# Editing a nanobody against a PilZ domain-containing protein

The target is a PilZ domain-containing protein from Bacillaceae.

Target sequence: MADERRIEPFRYSFNEPLPGFYNKKLSPNISGPLQVKDISLNGLRFSCDENPDLSMKDEVLLSFIYHKETYSAEGRIIWISSDNRTMTCGVNVFMFPESLRNEIYRLGESLNKNKNFI

Starting nanobody, numbered sequentially along its chain: QVQLVESGGGSVQPGGSLRLSCVVSGYTGSRPFSGWFRQVPGKGLEWVSGINTVGGTKYYADSVKGRFTISQDNAKNTVYLQMNSLKPEDTAMYYCAAFGFDYDDFVSHLYWGKGTQVTVSS

Modelled complex:
Amino acid sequence: MADERRIEPFRYSFNEPLPGFYNKKLSPNISGPLQVKDISLNGLRFSCDENPDLSMKDEVLLSFIYHKETYSAEGRIIWISSDNRTMTCGVNVFMFPESLRNEIYRLGESLNKNKNFI
Amino acid sequence: QVQLVESGGGSVQPGGSLRLSCVVSGYTGSRPFSGWFRQVPGKGLEWVSGINTVGGTKYYADSVKGRFTISQDNAKNTVYLQMNSLKPEDTAMYYCAAFGFDYDDFVSHLYWGKGTQVTVSS
């Protein structure tokens, strides 16, 4: 049951990026490994090898491992930053699974322990 | 139900070679990507190499490019990682992964195995 008084978590940056994979929706040939750099209730940021077939506004299916659990997300790329070999993508996530949303809340509470949000 | 079984790990001296194998069983869905990640104890997971099983495109982390080669045998549901010119920093538990998804609800599935240990030391 959601508590209407809960605080939206800060963007949580992982000390060691989380490994996973992406697939461009409806394009099974356009996939690859990724590393999740940070996460919030609204989205996530991942990095991967430069892939010219992955563009702004593409919808993607994502999967990654955290604490030996696999999590999935679906979203749209809203920005890309590229260098010679690496691209970083910001994703607006349409819906997180409930278990992942709960974990994001826990991570946010951990970061805000010295602030009185409640 | 879905099982990924890694094999081929072991101990070698620096400069040596190993070939890892991963057999996938019990998978009946679309699986467009297979690959490997590794973990040094006390550190996070790191992807190593991957292959798009439909188009055959291969991916490598910078740290292994030119030394590792991924391949597949779809008739045997097996993915291989040939590891050459091994270095002490390659010491890790190596996990096989299979990535797929269900178009009905657009849920991604990532399965991974129990791992096989690779140790590179003199």

All structures and binding effects here are computed predictions, not experimental findings.

## Step 1: A97->I and F101->W

In the binder's CDR3, A97 touches target F21, and F101 touches target L61. Would a variant with A97->I and F101->W bind better or worse?

Neither; it is predicted to bind about the same. I97 still meets F21, and W101 adds target N23 and P28. Binder G44 and L110 lose backbone hydrogen bonds, however, which may cancel the gain. The starting sequence remains our working design.

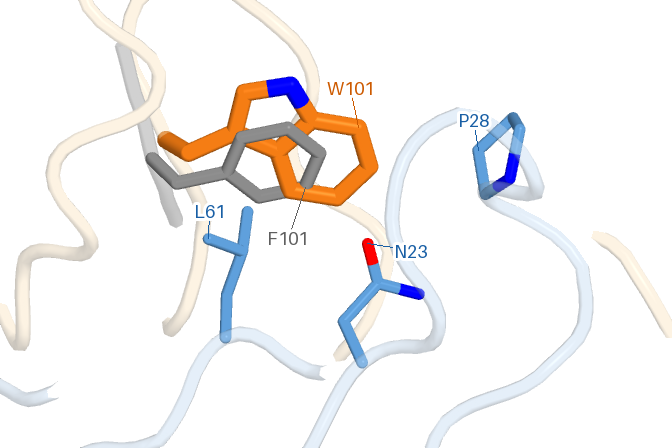
F101->W, with the old side chain gray, the new one orange, and target N23, P28 and L61 blue. The close-ups each come from a single predicted structure, whose polar contacts are dashed; the text follows the consensus of the predictions, so the two can differ.

## Step 2: Y59->N and L110->V

Binder Y59, in CDR2, hydrogen-bonds to the backbone of target S31 and lies against G32 and P33. Binder L110, in CDR3, nestles among target F21, S63, F64, I65 and T70. Do Y59->N and L110->V reduce affinity?

Yes, predicted affinity drops sharply, and no reliable complex emerges. Both side chains shrink and probably give up packing, though we cannot divide the blame. We keep neither.

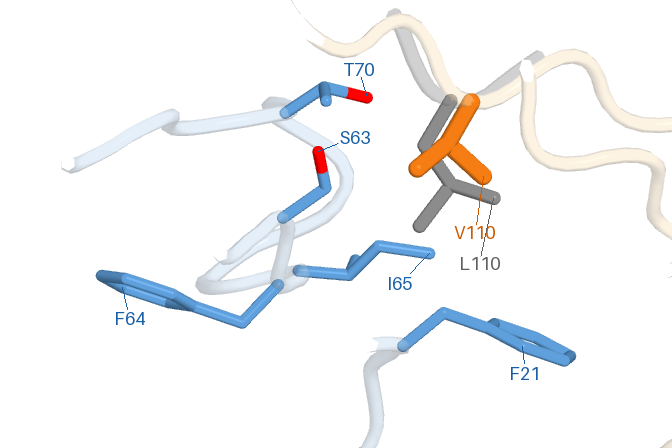
L110->V beside target F21, S63, F64, I65 and T70.

## Step 3: G55->D

Binder G55, in CDR2, only grazes target N29. If we make G55->D, do we lose affinity?

Yes, predicted affinity falls, and the binder's placement becomes uncertain. A carboxylate may be awkward beside this target loop, but we have no dependable contacts to confirm that. The edit is dropped.

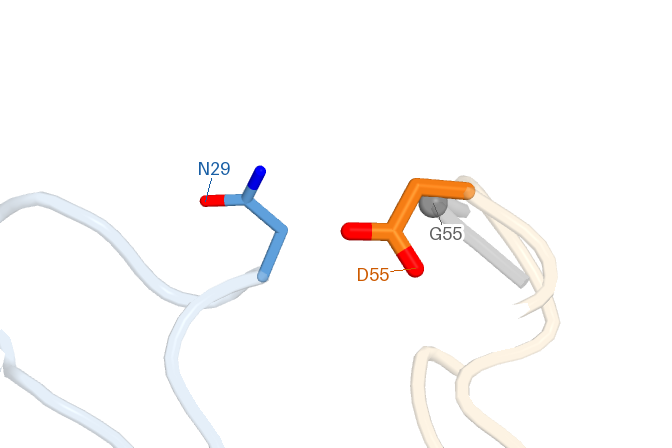
G55->D near target N29.

## Step 4: Y59->S

Consider Y59->S alone, removing the binder ring that lies along target S31, G32 and P33. Is it worth it?

Probably not; binding is predicted to fall, with no trustworthy arrangement of the partners. Serine retains a hydroxyl, but is presumably too short to reach the S31 backbone or cover P33. Tyrosine stays.

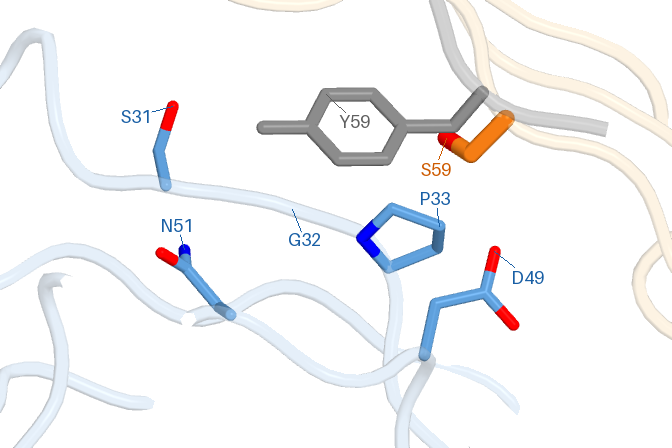
Y59->S with target S31, G32, P33 and D49.

## Step 5: F33->L and L110->F

Binder F33, in CDR1, touches target F21, S31, G32 and P33, while binder L110 occupies the patch around target F21 and I65. Is binding worse or better with F33->L and L110->F?

Neither; predicted binding is about unchanged. L33 keeps only F21 and G32. F110 keeps leucine's packing partners but loses its backbone hydrogen bond to target T70. Both sites seem to accept another sizeable hydrophobe, although opposing effects could be cancelling. The working design stands.

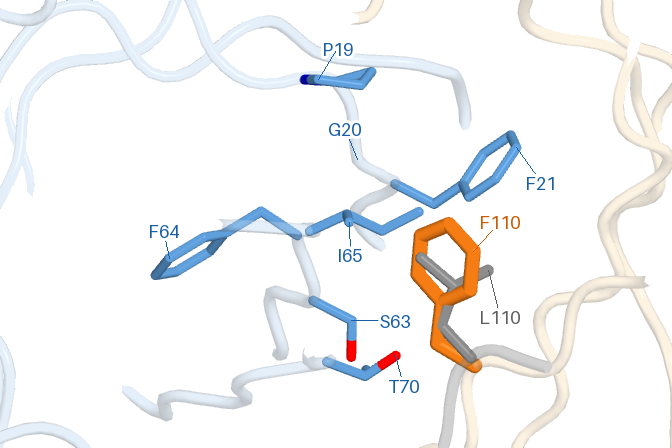
L110->F among target F21, S63, F64, I65 and T70.

## Step 6: Y103->L

Binder Y103, in CDR3, has no consistent contact with the target. Would the Y103->L variant bind better or worse?

About the same, the model predicts. Leucine finds no lasting partner either, so there is probably little to gain or lose in the exchange. We retain tyrosine.

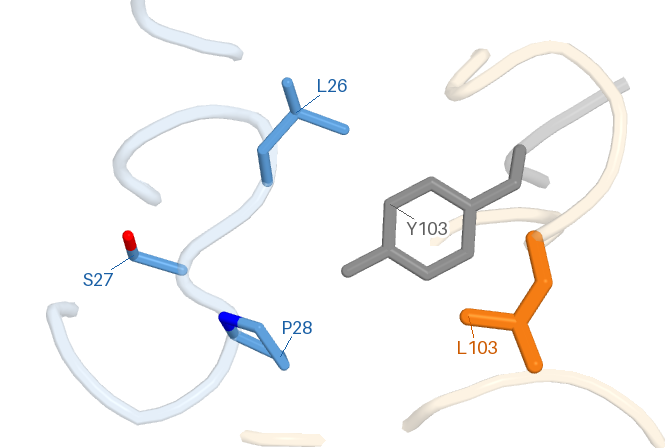
Y103->L near target L26, S27 and P28.

## Step 7: F106->H and L110->N

In the binder's CDR3, F106 brushes target L61, and L110 sits against target F21, F64 and I65. Do F106->H and L110->N reduce affinity?

Yes, the predicted loss is large, and the complex cannot be placed reliably. Asparagine is close to leucine in size, so a polar amide on a greasy patch is a plausible cause, though the histidine may contribute. Both edits are discarded.

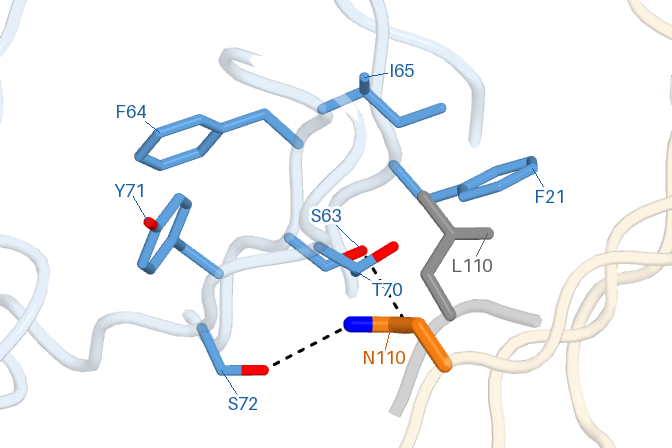
L110->N with target F21, S63, F64, I65 and T70.

## Step 8: H109->F

Binder H109, in CDR3, makes only glancing contact with target S63. If we make H109->F, do we lose affinity?

Yes, computed affinity falls. Phenylalanine engages S63 no more closely, while binder L110 loses packing against target S63 and T70, and binder W112 parts from target I65. The edit seems to unsettle its neighbours, and we leave it behind.

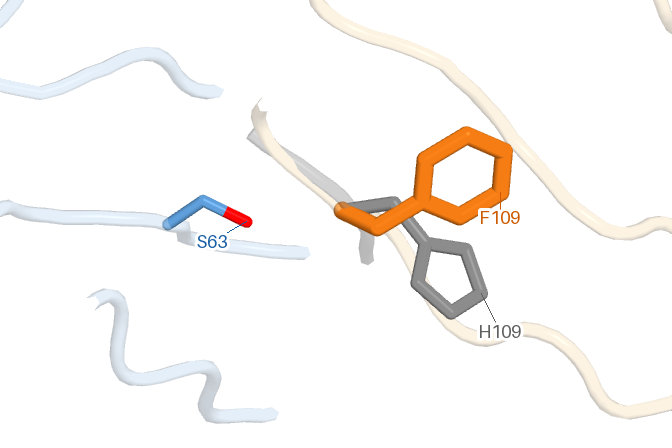
H109->F beside target S63.

## Step 9: L110->R

Now take L110->R alone, where the binder's leucine covers target F21, F64 and I65 and makes a backbone hydrogen bond to T70. Is it worth making?

Probably not; binding is predicted to fall steeply, leaving no credible bound structure. Arginine would likely have to shed water from its charge on a largely nonpolar surface. Leucine stays.

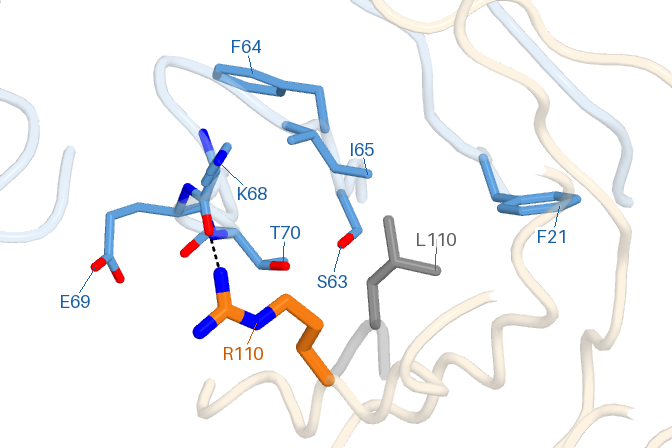
L110->R with target F21, I65, K68, E69 and T70.

## Step 10: N52->L

Binder N52, in CDR2, rests against target N29 and hydrogen-bonds to its backbone and to target S31. Is binding worse or better with N52->L?

Much worse in the prediction, which settles on no convincing docking. Leucine has similar bulk, but its side chain cannot form hydrogen bonds, suggesting that this target loop needs a polar partner here. We keep asparagine.

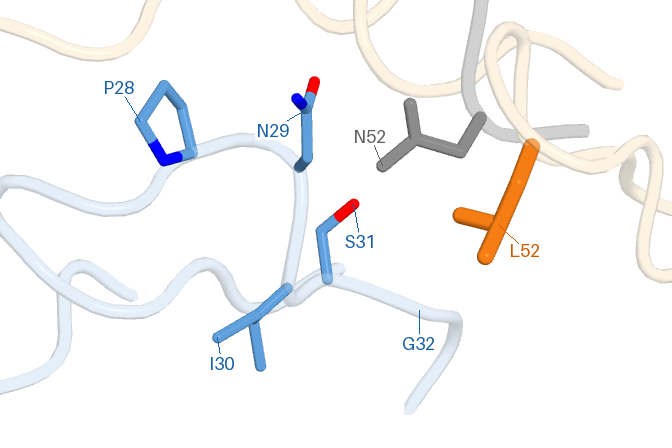
N52->L beside target N29, I30 and S31.

## Step 11: P32->L and G55->T

Binder P32, in CDR1, scarcely reaches target P28 and S31, and binder G55 skims target N29. Would a variant with P32->L and G55->T bind better or worse?

Better than the working design, by prediction. L32 lies against target N23 and P28, and binder F101 and Y103 also close on P28, although binder N52, Y59 and S108 each lose a hydrogen bond. T55 has no regular target partner.

A hydrophobic cluster around P28 may explain the gain, but neither edit is tested alone. We also learn that position 55 need not be glycine, so the loss in step 3 may be particular to aspartate. Both edits enter the working design.

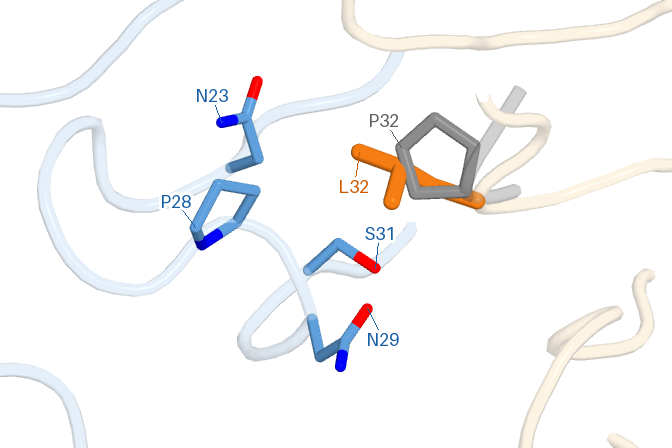
P32->L with target N23, P28, N29 and S31.

## Step 12: F99->H

Binder F99, in CDR3, presses against target F21, Y22, N23 and S63. Does F99->H reduce the binder's affinity?

No, it raises predicted affinity greatly. Histidine still touches F21, Y22 and N23, and now hydrogen-bonds to N23 and S63. The bonds from binder N52 to target S31 and from binder S108 to target S72 also return. Imidazole probably suits this mixed surface because it offers a flat ring while satisfying polar groups that phenylalanine could only cover. We carry H99 forward.

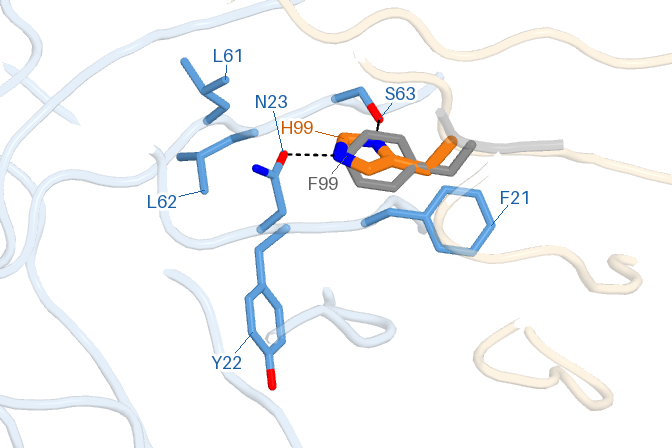
F99->H among target F21, Y22, N23 and S63.

## Step 13: V54->L

Binder V54, in CDR2, leans on target N29. If we make V54->L, do we lose affinity?

No, modelled affinity is roughly kept. Leucine meets the same N29 and nothing more, so its extra carbon apparently goes unused. Valine remains.

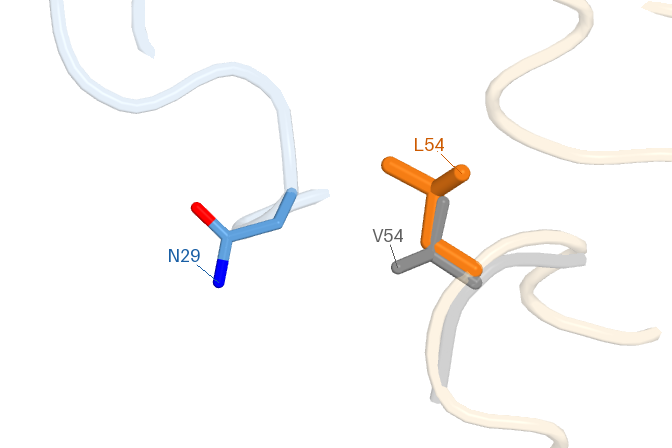
V54->L against target N29.

## Step 14: L110->T

In the working design, binder L110 still contacts target F21, S63, F64, I65 and T70. Would L110->T be worth it?

Probably not; a large fall in binding is predicted. Threonine keeps F21 and hydrogen-bonds to S63, but lets go of F64, I65 and T70. Binder W112 gains a hydrogen bond to T70, while binder F37 loses I65. Here, unlike step 12, new hydrogen bonds come at the cost of much packing, and apparently cannot repay it. We drop the edit.

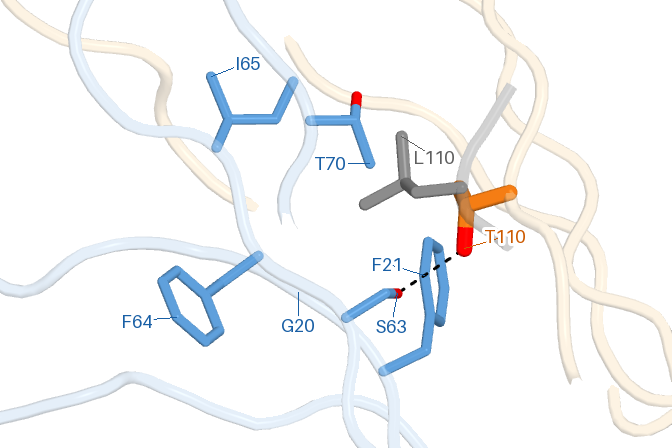
L110->T with target F21, S63, F64, I65 and T70.

## Step 15: L110->K

L110->K sets a long, flexible side chain where the binder's leucine meets target F21, F64 and I65. Is binding worse or better?

Far worse, as computed, with no well-defined complex. Lysine's hydrocarbon stem probably cannot make up for bringing a charge onto this patch, echoing arginine. The working design is unchanged.

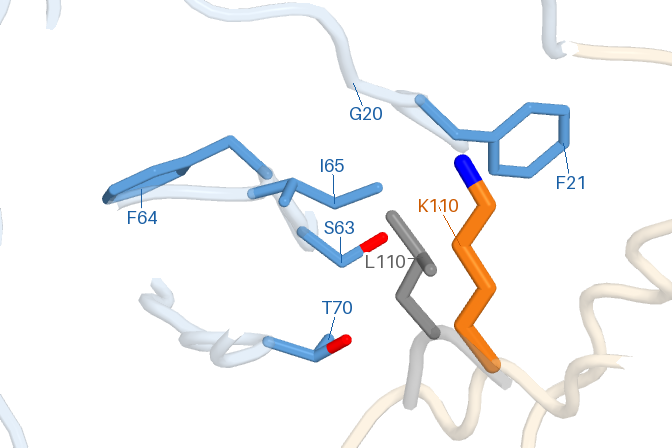
L110->K beside target F21, S63, F64, I65 and T70.

## Step 16: S108->M

Binder S108, in CDR3, now hydrogen-bonds to target N23, touches L61 and makes a backbone hydrogen bond to S72. Would the S108->M variant bind better or worse?

Worse, the model predicts. Methionine keeps L61 and S72 but forfeits the N23 bond. Binder H99 also loses packing against N23, and binder F101 leaves target P28 and L61. The longer side chain may crowd its own loop, so serine stays.

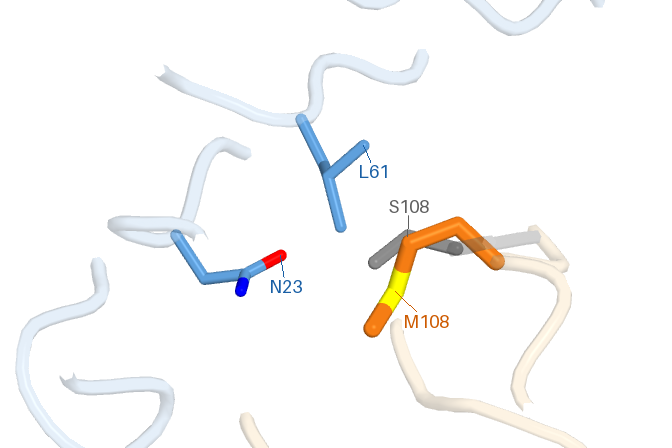
S108->M near target N23 and L61.

## Step 17: F33->M

Binder F33 currently contacts target F21, G32 and P33. Does F33->M reduce affinity?

No, it raises the predicted affinity. Methionine holds those partners and adds target S31, although binder Y95 loses a hydrogen bond to target K68 and binder H99 slips off target Y22. A long, flexible chain may follow this strand better than a rigid ring or the shorter leucine of step 5. M33 joins the working design.

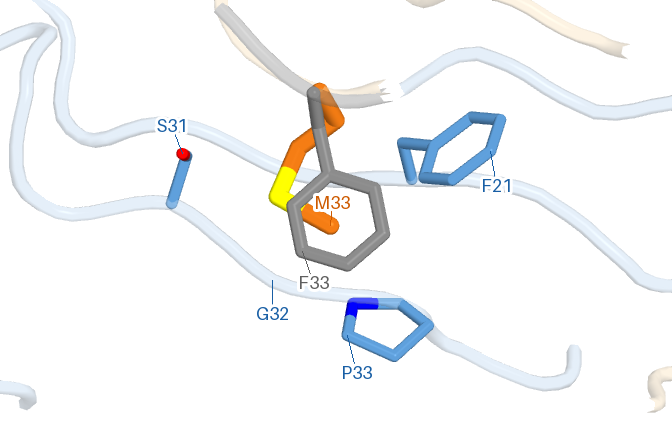
F33->M against target F21, S31, G32 and P33.

## Step 18: Y103->F

Binder Y103 now rests against target P28. If we make Y103->F, do we lose affinity?

No, affinity is expected to hold. Phenylalanine preserves the P28 contact, which suggests that the hydroxyl adds little. With no clear gain, we keep tyrosine.

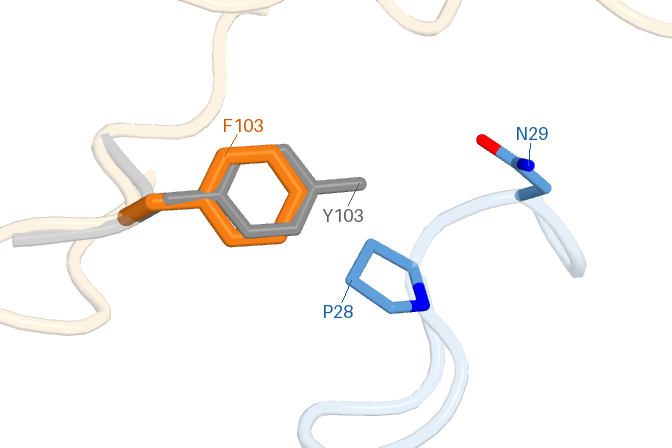
Y103->F near target P28 and N29.

## Step 19: L32->V and V107->T

Binder L32 touches target N23 and P28, while binder V107, in CDR3, just skirts target L61. Are L32->V and V107->T worth it?

Not for binding; little change is expected. V32 keeps P28 but loses N23, T107 stays at the margin of L61, and binder S108 loses its hydrogen bond to N23. The contacts do not explain why these losses cost so little, but they hint that step 16 involves more than that one bond. Neither edit is kept.

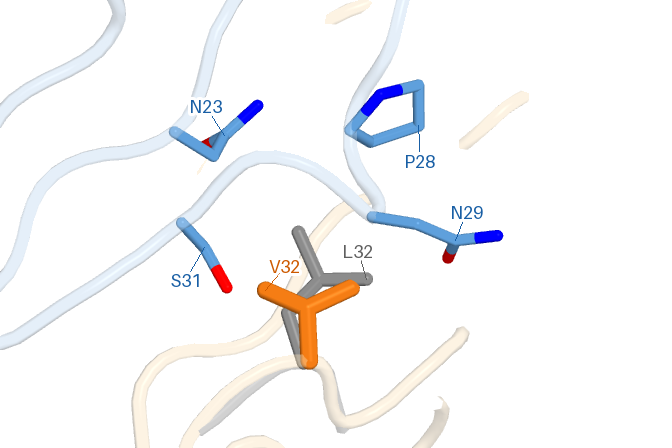
L32->V with target N23, P28, N29 and S31.

## What this target wants from a binder

The best design carries P32->L, F33->M, G55->T and F99->H. It is predicted to bind far better than the start, with a confidently modelled interface.

Final sequence: QVQLVESGGGSVQPGGSLRLSCVVSGYTGSRLMSGWFRQVPGKGLEWVSGINTVTGTKYYADSVKGRFTISQDNAKNTVYLQMNSLKPEDTAMYYCAAHGFDYDDFVSHLYWGKGTQVTVSS

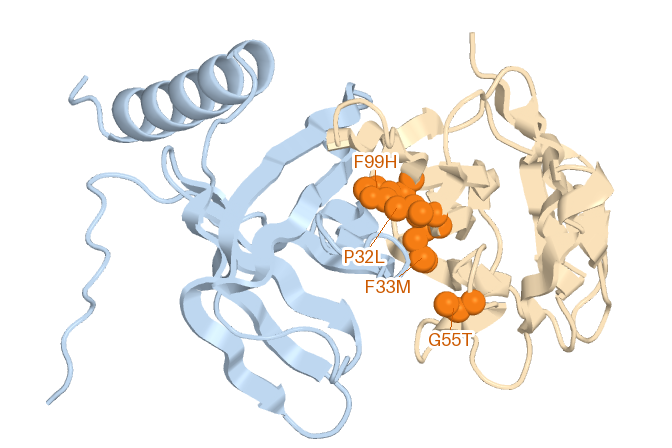
The final complex, with the target pale blue, the binder pale orange, and side chains that differ from the start as orange spheres.

The predictions favor a sizeable hydrophobe at binder position 110, against target F21, F64 and I65, with binder framework residues F37, L45 and W112 also covering I65. Leucine serves, and phenylalanine appears tolerated. They also favor methionine at binder 33, along target S31 to P33, and, less certainly, nonpolar packing around target P28 from binder 32, 101 and 103.

Where the target offers polar groups, the predictions favor matching them. Histidine at binder 99 bonds to target N23 and S63 without giving up F21, and asparagine at binder 52 holds target N29 and S31. Tyrosine at binder 59 and a small serine at 108 are worth preserving.

They argue against charged or small polar residues at binder 110, and against leucine at 52, aspartate at 55, serine at 59, methionine at 108 and phenylalanine at 109.